Mutating an antibody Fv against SET domain-containing protein 4

The site on SET domain-containing protein 4 posed a problem of mixed chemistry. Its helices and loops placed hydrophobic side chains beside charged groups, hydroxyls and exposed backbone, and a binder covering such a surface has to replace the hydrogen bonds that those polar groups make with water. None of these antibodies was made or tested, so every structure and outcome is a computed prediction.

Target sequence: MYQVTDSFSYFRNLTFGWDGPSWRLLTALKLLCLEAEEFTCWKKVLLGEIISDTNEKTSLDIAQKICHYFIEETNAVLQKVSHMKDEESALINQLTLVETLWTEELKILQASAEILTSLQTAFT

Starting Fv: VH: QVQLVQSGAEVKKPGASVKVSCKASGYNSQYLILHWVRQAPGQRLEWMGDIIMYRGKIGYNQKFKGRVTITRDTSASTAYMELSSLRSEDTAVYYCARFLYGTLASWGQGTLVTVSS VL: DIVMTQSPLSLPVTPGEPASISCRSRQSLPSDSSYTYYAWYLQKPGQSPQLLIYKGSNRFSGVPDRFSGSGSGTDFTLKISRVEAEDVGVYYCFQSYKRPFTFGGGTKLEIK

Modelled complex:
Amino acid sequence: MYQVTDSFSYFRNLTFGWDGPSWRLLTALKLLCLEAEEFTCWKKVLLGEIISDTNEKTSLDIAQKICHYFIEETNAVLQKVSHMKDEESALINQLTLVETLWTEELKILQASAEILTSLQTAFT
Amino acid sequence: QVQLVQSGAEVKKPGASVKVSCKASGYNSQYLILHWVRQAPGQRLEWMGDIIMYRGKIGYNQKFKGRVTITRDTSASTAYMELSSLRSEDTAVYYCARFLYGTLASWGQGTLVTVSS
Amino acid sequence: DIVMTQSPLSLPVTPGEPASISCRSRQSLPSDSSYTYYAWYLQKPGQSPQLLIYKGSNRFSGVPDRFSGSGSGTDFTLKISRVEAEDVGVYYCFQSYKRPFTFGGGTKLEIK
Repeated sequence: MYQVTDSFSYFRNLTFGWDGPSWRLLTALKLLCLEAEEFTCWKKVLLGEIISDTNEKTSLDIAQKICHYFIEETNAVLQKVSHMKDEESALINQLTLVETLWTEELKILQASAEILTSLQTAFT
Repeated sequence: QVQLVQSGAEVKKPGASVKVSCKASGYNSQYLILHWVRQAPGQRLEWMGDIIMYRGKIGYNQKFKGRVTITRDTSASTAYMELSSLRSEDTAVYYCARFLYGTLASWGQGTLVTVSS
Repeated sequence: DIVMTQSPLSLPVTPGEPASISCRSRQSLPSDSSYTYYAWYLQKPGQSPQLLIYKGSNRFSGVPDRFSGSGSGTDFTLKISRVEAEDVGVYYCFQSYKRPFTFGGGTKLEIK
């Protein structure tokens, strides 16, 4: 329980938060999405500059796909916990705590997904 | 949740300019997106333009090309909309709003700008 | 520009009865993408607009479940299953598919 909770919190701080995707994740995706003719712009990417609409659109699309992957994983965990609560009455308090923690992380991921959607609109 | 507080009402003469401010609090992410919308008395809402606050990408409604300028002060978490060469037809309430959920989710209180001789 | 046309312009309603407001876009709006491009607002007298429905059919936080949005393509509908006195105001549809973003002309809902 302790190690799982710590890993989950650490993971979310590295990727997605209430205020949107982490700067680190988005910057890495922008670097990976550089077209060949854009490689000389890598320093501008590290400074947070918009170097092309294509780079922004592609990196945001990938960030959104990653965010939705985590939403699906979180929902799968919540479904499993709900099933275990029905079958493991002796663990109901512990399972309720786990359910509460993962529900809050789902809300965080959903907040980032909406921010990503809004940003994607600016580059279409 | 974000709160958007706008500057106060203004009275201007034709030919002057007006600059309306919109201060955001409760959300200072690099991903903040603000839009400007106006409403003349008895008329529909009219979209003027947008800005990604901390990245400086700006879009304008071409209807206002050459007269509207959107700027920002990221240290103050404040966006500005300046409308120049004012005419009586520019009398309206001017709103800022946060773009989220694919639409204008949170709105400022509005700023009445009156253009009269 | 994508013209958004609302009907009716004025809608007097007896409290407790349903109401329906139509919005028609001059161009088809995508409805099945990750970018759902229309919304509904209520502007009460003397107030800023407030979001009711986003992405076509999602109720915004705090909006009662008597409000629902539907439609696709060029035709969109806001329904109120049982009108209450607090629902009085002007309703606007809005598209965010193509810049410049545009609002409908408004529908004034009044209590008979």

Residues are numbered sequentially along each chain, rather than by an antibody scheme. In the starting model, heavy-chain CDR-H1 spanned the target's D19 loop and the helix bearing I115 and L119, CDR-H2 reached target I50 and F123, and CDR-H3 lay along target E114 to T121. Each variant was built on the running best, initially this Fv, and only improvements were carried forward.

1. Relative to the running best, heavy-chain Y31F + R98E was predicted to strongly disfavor complex formation. F31 still lay against target L26, I115 and L119 but, lacking a hydroxyl, lost the hydrogen bond to the backbone of target P21. Heavy-chain R98 had only grazed target I115, so its charge reversal may have acted through the shape of CDR-H3. Either change could have been responsible.

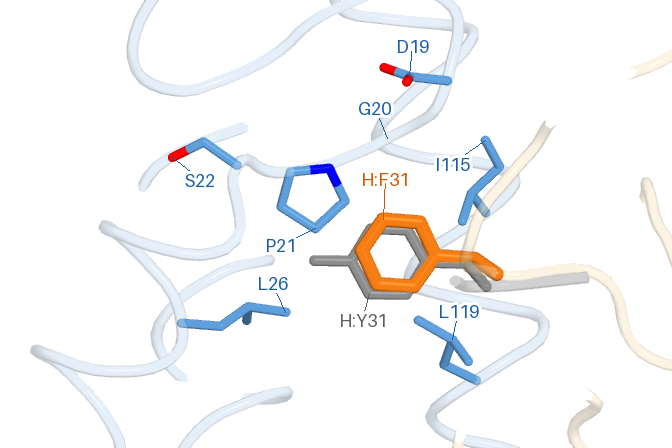
Heavy-chain Y31F near target P21, L26, I115 and L119, with the old side chain gray, the new one orange and target residues blue. Throughout, dashed lines are the polar contacts of just the one model drawn; some don't hold up in repeat predictions, and the text doesn't count them.

2. Heavy-chain Y27Q + L100M amounted to a downgrade in predicted binding. Y27 had rested against target D19 and I115 and hydrogen-bonded to the D19 backbone, whereas glutamine merely brushed target W18. M100 kept leucine's contacts with target E114 and I115, making the lost tyrosine the likelier cause.

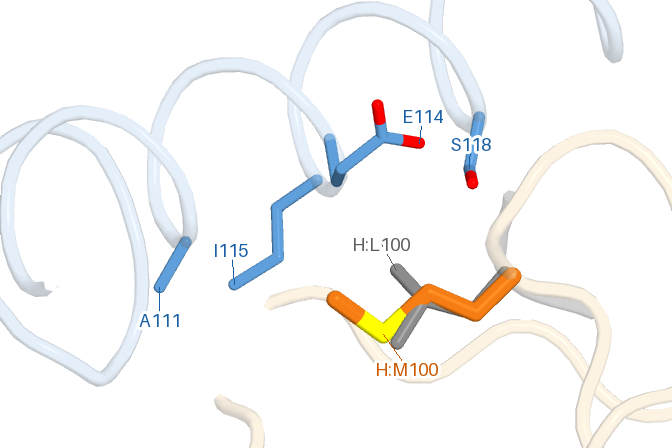
Heavy-chain L100M beside target A111, E114, I115 and S118.

3. Once heavy-chain G102R + light-chain Y35R was introduced, the modelled interaction stayed about as strong as before. Heavy-chain R102 reached target T117 while light-chain R35 gave up tyrosine's contact with that residue, so gain and loss may have cancelled. Heavy-chain Y31 and Y54 also met target W23, with no net benefit.

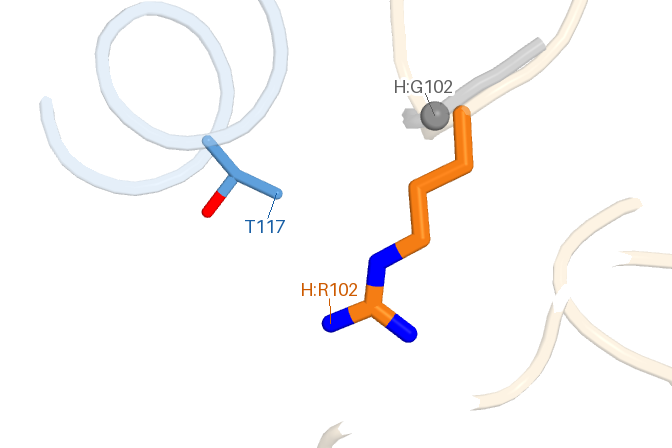
Heavy-chain G102R beside target T117.

4. Compared with the running best, heavy-chain I33V + I58T was predicted to favor complex formation, and both mutations were carried forward. The smaller V33 retained contact with target S118 and L119, and position 58 made no lasting contact in either form. Heavy-chain Y31 and Y54 gained target W23, and Y54 also reached target E56. The loops may have settled more closely, although the W23 contacts had also appeared in variant 3 without a gain.

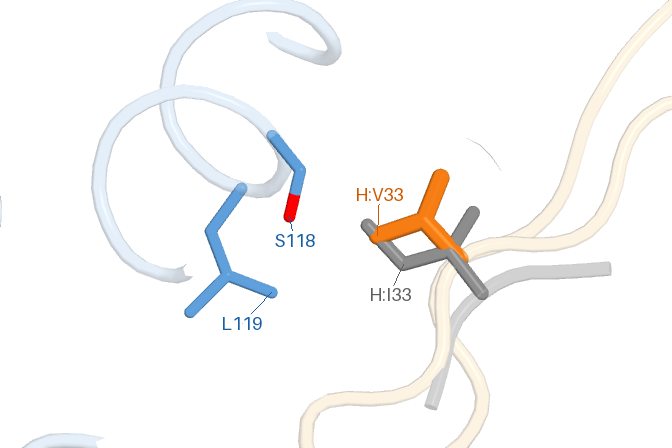
Heavy-chain I33V beside target S118 and L119.

5. Heavy-chain Y31E + L100V was a large downgrade to computed binding. Y31 had covered target G20, P21, W23, L26, I115 and L119, and L100 had met target E114 and I115. The variant could not be placed reliably, leaving its contacts unknown, but a carboxylate would plausibly be a poor match for that mostly nonpolar patch.

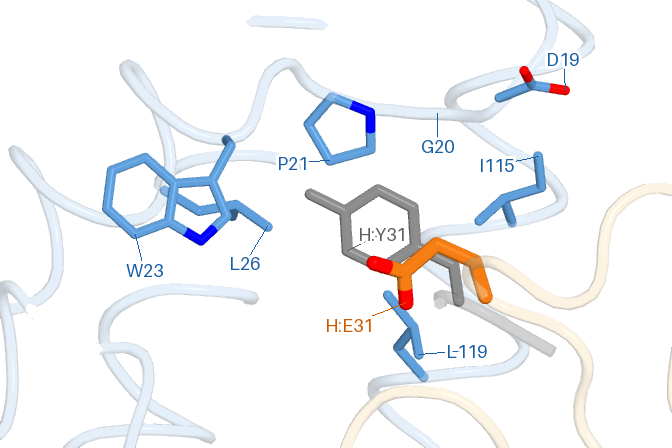
Heavy-chain Y31E with target P21, W23, L26, I115 and L119.

6. With heavy-chain R55K + F99Q in place, the predicted interaction was severely undermined. K55 preserved the contact with target I50 and the salt bridge to target D53. Q99 exchanged aromatic packing against target S118 and T121 for hydrogen bonds, while heavy-chain S29 and light-chain R99 lost their bonds to the target backbone. The new polar contacts probably could not replace the ring.

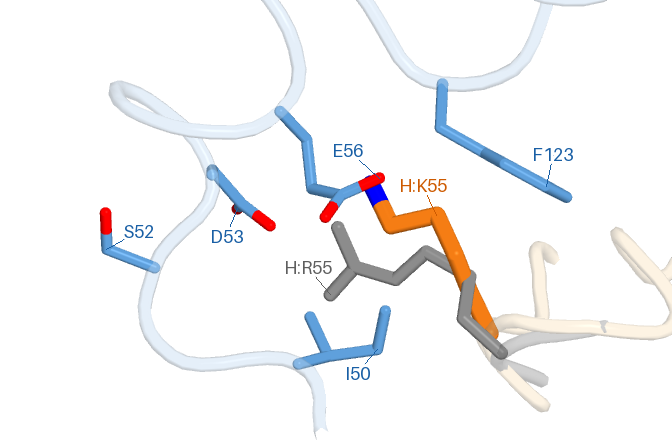
Heavy-chain R55K near target I50, D53, E56 and F123.

7. Against the running best, heavy-chain N28L + light-chain K55R was expected to disfavor complex formation. N28 had skimmed target D19, but leucine lay against target L119, and the Fv sat differently on the target. Light-chain R55 kept the salt bridge to target E114. A new hydrophobic contact apparently need not help when the whole binder shifts.

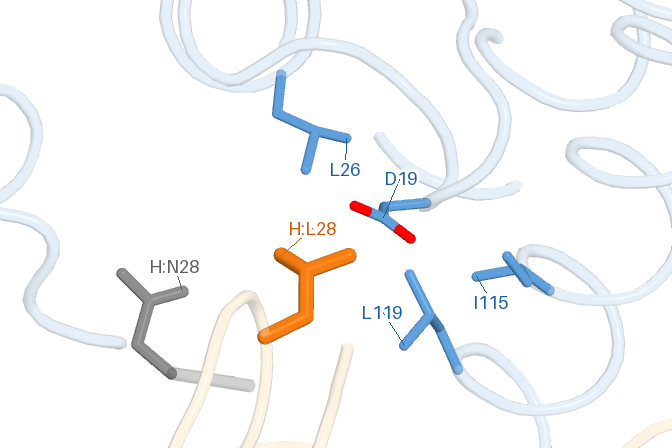
Heavy-chain N28L near target D19, L26, I115 and L119, with the old binder laid onto the new pose.

8. Heavy-chain Y101N + light-chain F101N counted as a major downgrade to modelled binding. Heavy-chain N101 still touched target E114, while light-chain N101 lost a marginal contact with target T121. Elsewhere, light-chain R99 moved its backbone hydrogen bond from target T121 to A122, and heavy-chain S29 lost its bond to target D19. The direct changes seemed too small to explain the result, so the rings may have supported the loops.

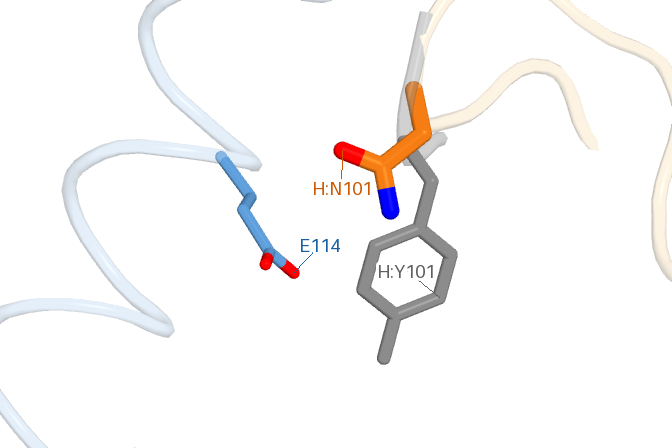
Heavy-chain Y101N beside target E114.

9. Once heavy-chain Y27K + F99L was made, the computed interaction was greatly weakened. K27 abandoned target D19 and I115, and heavy-chain S29 again lost its hydrogen bond. L99 still met target S118 and T121, though with a smaller surface than phenylalanine. Both positions had figured in earlier setbacks, and neither could be singled out.

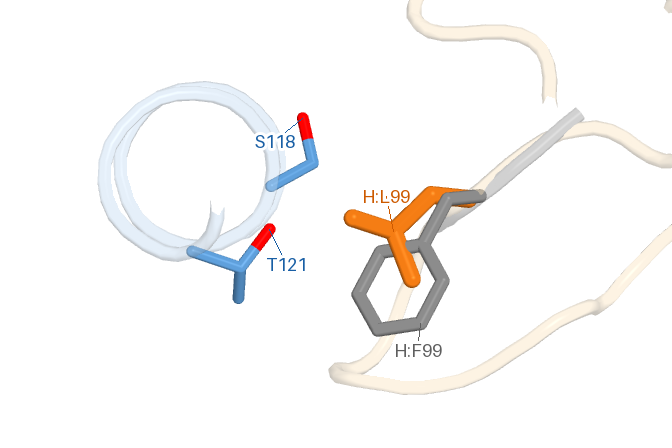
Heavy-chain F99L beside target S118 and T121.

10. Relative to the running best, heavy-chain I52V + G102L was predicted to favor complex formation, and this variant took its place. V52 drew back from target A122, while L102 rested against target T117, where glycine had offered no side chain. Leucine plausibly added useful nonpolar contact, although its share could not be separated from valine's.

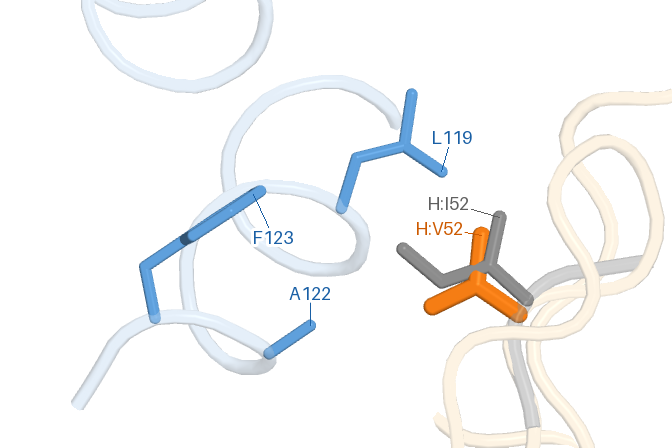
Heavy-chain I52V near target L119, A122 and F123.

11. Heavy-chain S29R + light-chain R99Y represented a steep downgrade in expected binding. S29 had hydrogen-bonded to the backbone of target D19, and R99 to that of target T121 and T124. Neither replacement held a stable contact, and heavy-chain Y27 also let go of target D19 and I115. Losing polar anchors at both ends of the site was the likely cost.

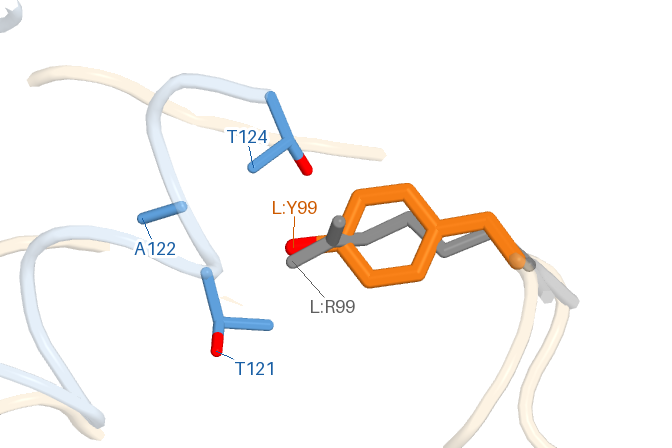
Light-chain R99Y near target T121, A122 and T124.

12. After heavy-chain Y54M + light-chain K55R was introduced, the predicted interaction was weakened. Y54 had touched target W23, I50 and L119 and hydrogen-bonded to target E56, whereas methionine only grazed W23. Light-chain R55 maintained the salt bridge to target E114. The missing ring and hydroxyl offered the simplest explanation, though K55R had also been part of variant 7.

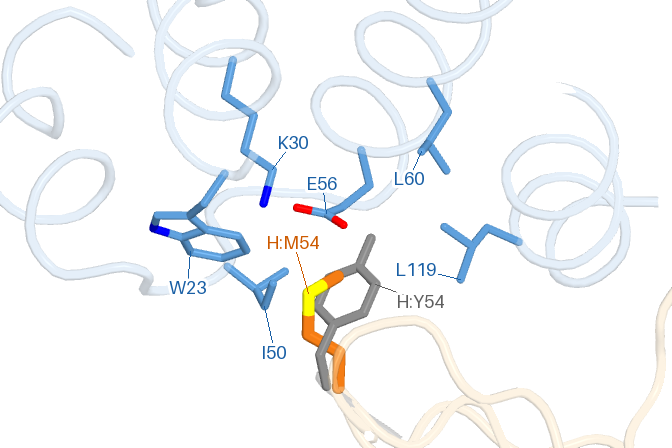
Heavy-chain Y54M among target W23, I50, E56 and L119.

13. Compared with the running best, heavy-chain F99P + light-chain Y35L was computed to disfavor complex formation sharply. No trustworthy arrangement of the complex emerged. F99 had lain against target S118 and T121, while Y35 had only skimmed target Q64 and T117. Proline removed an aromatic ring and restricted the backbone, which may have distorted CDR-H3.

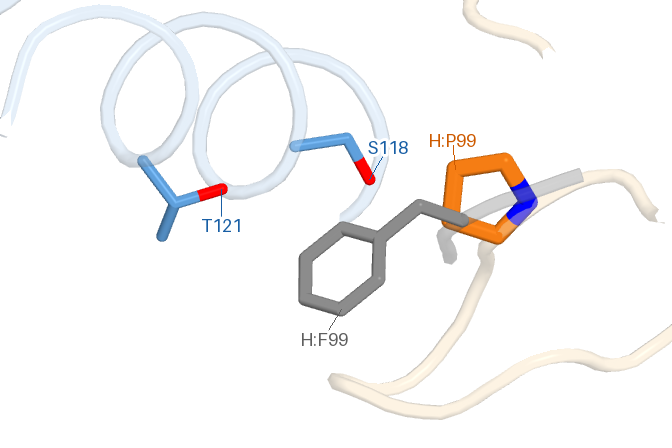
Heavy-chain F99P with target S118 and T121.

14. Heavy-chain R55S + T103S was an upgrade to predicted binding and became the running best. S55 kept target I50 but gave up target E56, F123 and the salt bridge to D53. Position 103 stayed clear of the target, and heavy-chain Y27 lost target I115. The contacts did not explain the gain, though an exposed salt bridge can cost as much in desolvation and lost flexibility as it returns.

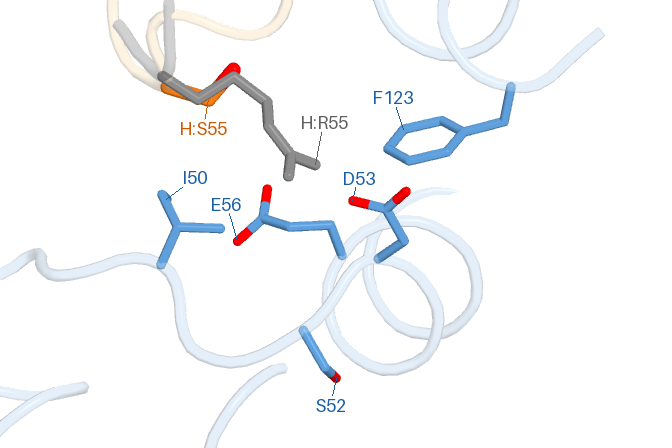
Heavy-chain R55S near target I50, D53, E56 and F123.

15. With heavy-chain R98D + L100W in place, the modelled interaction was badly undermined. W100 lost leucine's hold on target E114 and I115 and only brushed target S118, while heavy-chain V33 separated from target S118 and L119. Tryptophan may have been too bulky. D98 had no stable target contact, but, as in variant 1, an acid there may have disturbed the loop.

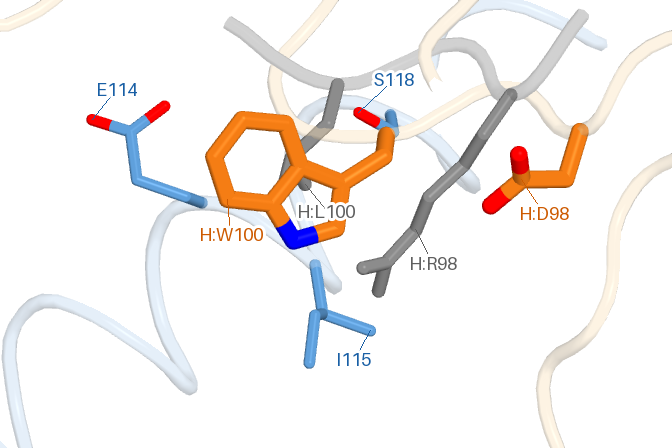
Heavy-chain R98D + L100W near target E114, I115 and S118.

16. Relative to the running best, heavy-chain Q30P + light-chain Y38L was predicted to leave complex formation essentially unaffected, and it was not kept. Proline touched target W23 as glutamine had, and light-chain position 38 remained off the interface. The W23 contact apparently did not require glutamine's amide.

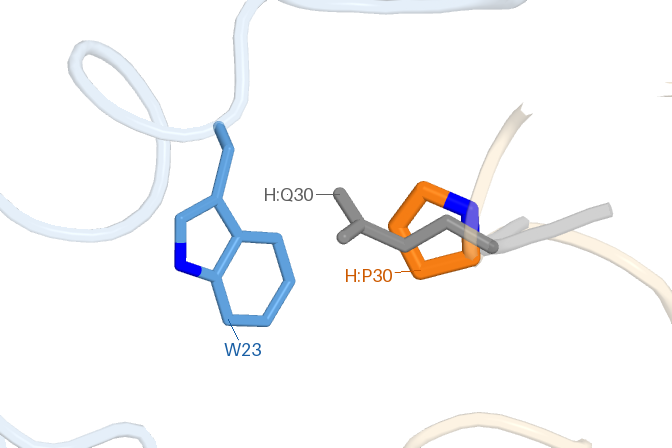
Heavy-chain Q30P beside target W23.

17. Heavy-chain Y31D + light-chain R99K came out as a large downgrade to computed binding. D31 retained target I115 and L119 but lost target G20, P21, W23 and L26, and heavy-chain Q30 and Y54 also left W23. K99 bonded to the backbone of target T121 but no longer to T124. As in variant 5, an acid seemed a poor substitute for tyrosine, though lysine may have contributed.

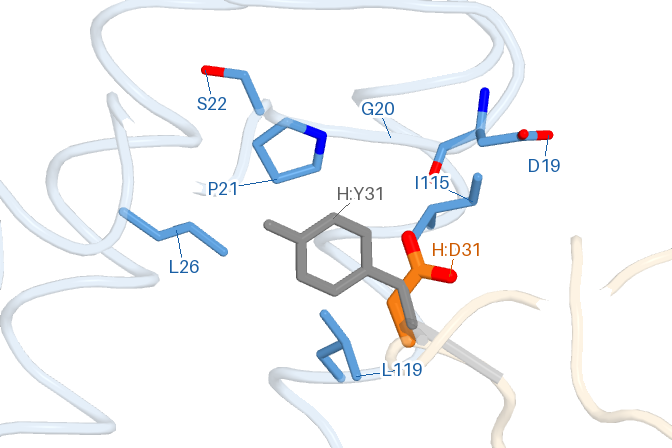
Heavy-chain Y31D near target G20, P21, L26, I115 and L119.

The overall best was variant 14, which carried heavy-chain I33V + I52V + R55S + I58T + G102L + T103S. It was predicted to bind far better than the starting Fv, and its interface was modelled with confidence.

Final Fv: VH: QVQLVQSGAEVKKPGASVKVSCKASGYNSQYLVLHWVRQAPGQRLEWMGDIVMYSGKTGYNQKFKGRVTITRDTSASTAYMELSSLRSEDTAVYYCARFLYLSLASWGQGTLVTVSS VL: DIVMTQSPLSLPVTPGEPASISCRSRQSLPSDSSYTYYAWYLQKPGQSPQLLIYKGSNRFSGVPDRFSGSGSGTDFTLKISRVEAEDVGVYYCFQSYKRPFTFGGGTKLEIK

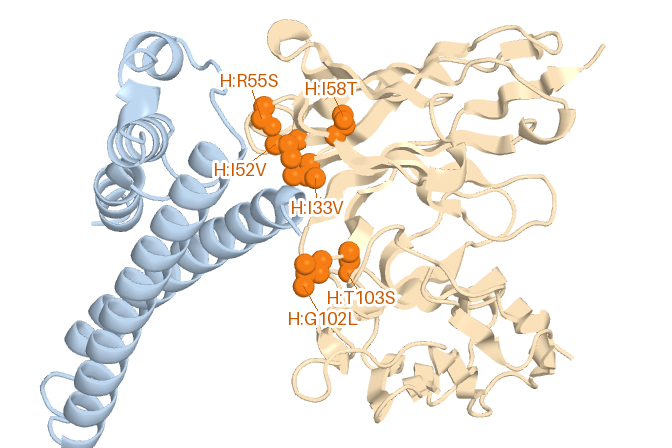
The whole final complex, with the target pale blue, the binder pale orange and side chains that differ from the start as orange spheres.

The predictions favored heavy-chain tyrosines at 31 and 54, whose rings covered the patch around target W23 and L119 while hydrogen-bonding to the target's P21 backbone and E56, respectively. Along the target helix from E114 to T121, they favored aromatic heavy-chain F99 and Y101 with aliphatic V33, L100 and L102. Basic residues supplied polar anchors: heavy-chain K57 to target D53, light-chain K55 to target E114, and light-chain R99 to the backbone of target T121 and T124. Smaller side chains sufficed at heavy-chain 52 and 55.

The predictions argued against acids at heavy-chain 31 or 98, tryptophan at heavy-chain 100, and replacing the interface rings or light-chain R99. Variants that changed heavy-chain Y27 or S29 also fared poorly, although neither was among the final contacts. Because mutations came in pairs, these preferences remain inferences, but together they pointed to aromatic and moderately sized aliphatic side chains, supported by hydrogen bonds to the target's backbone.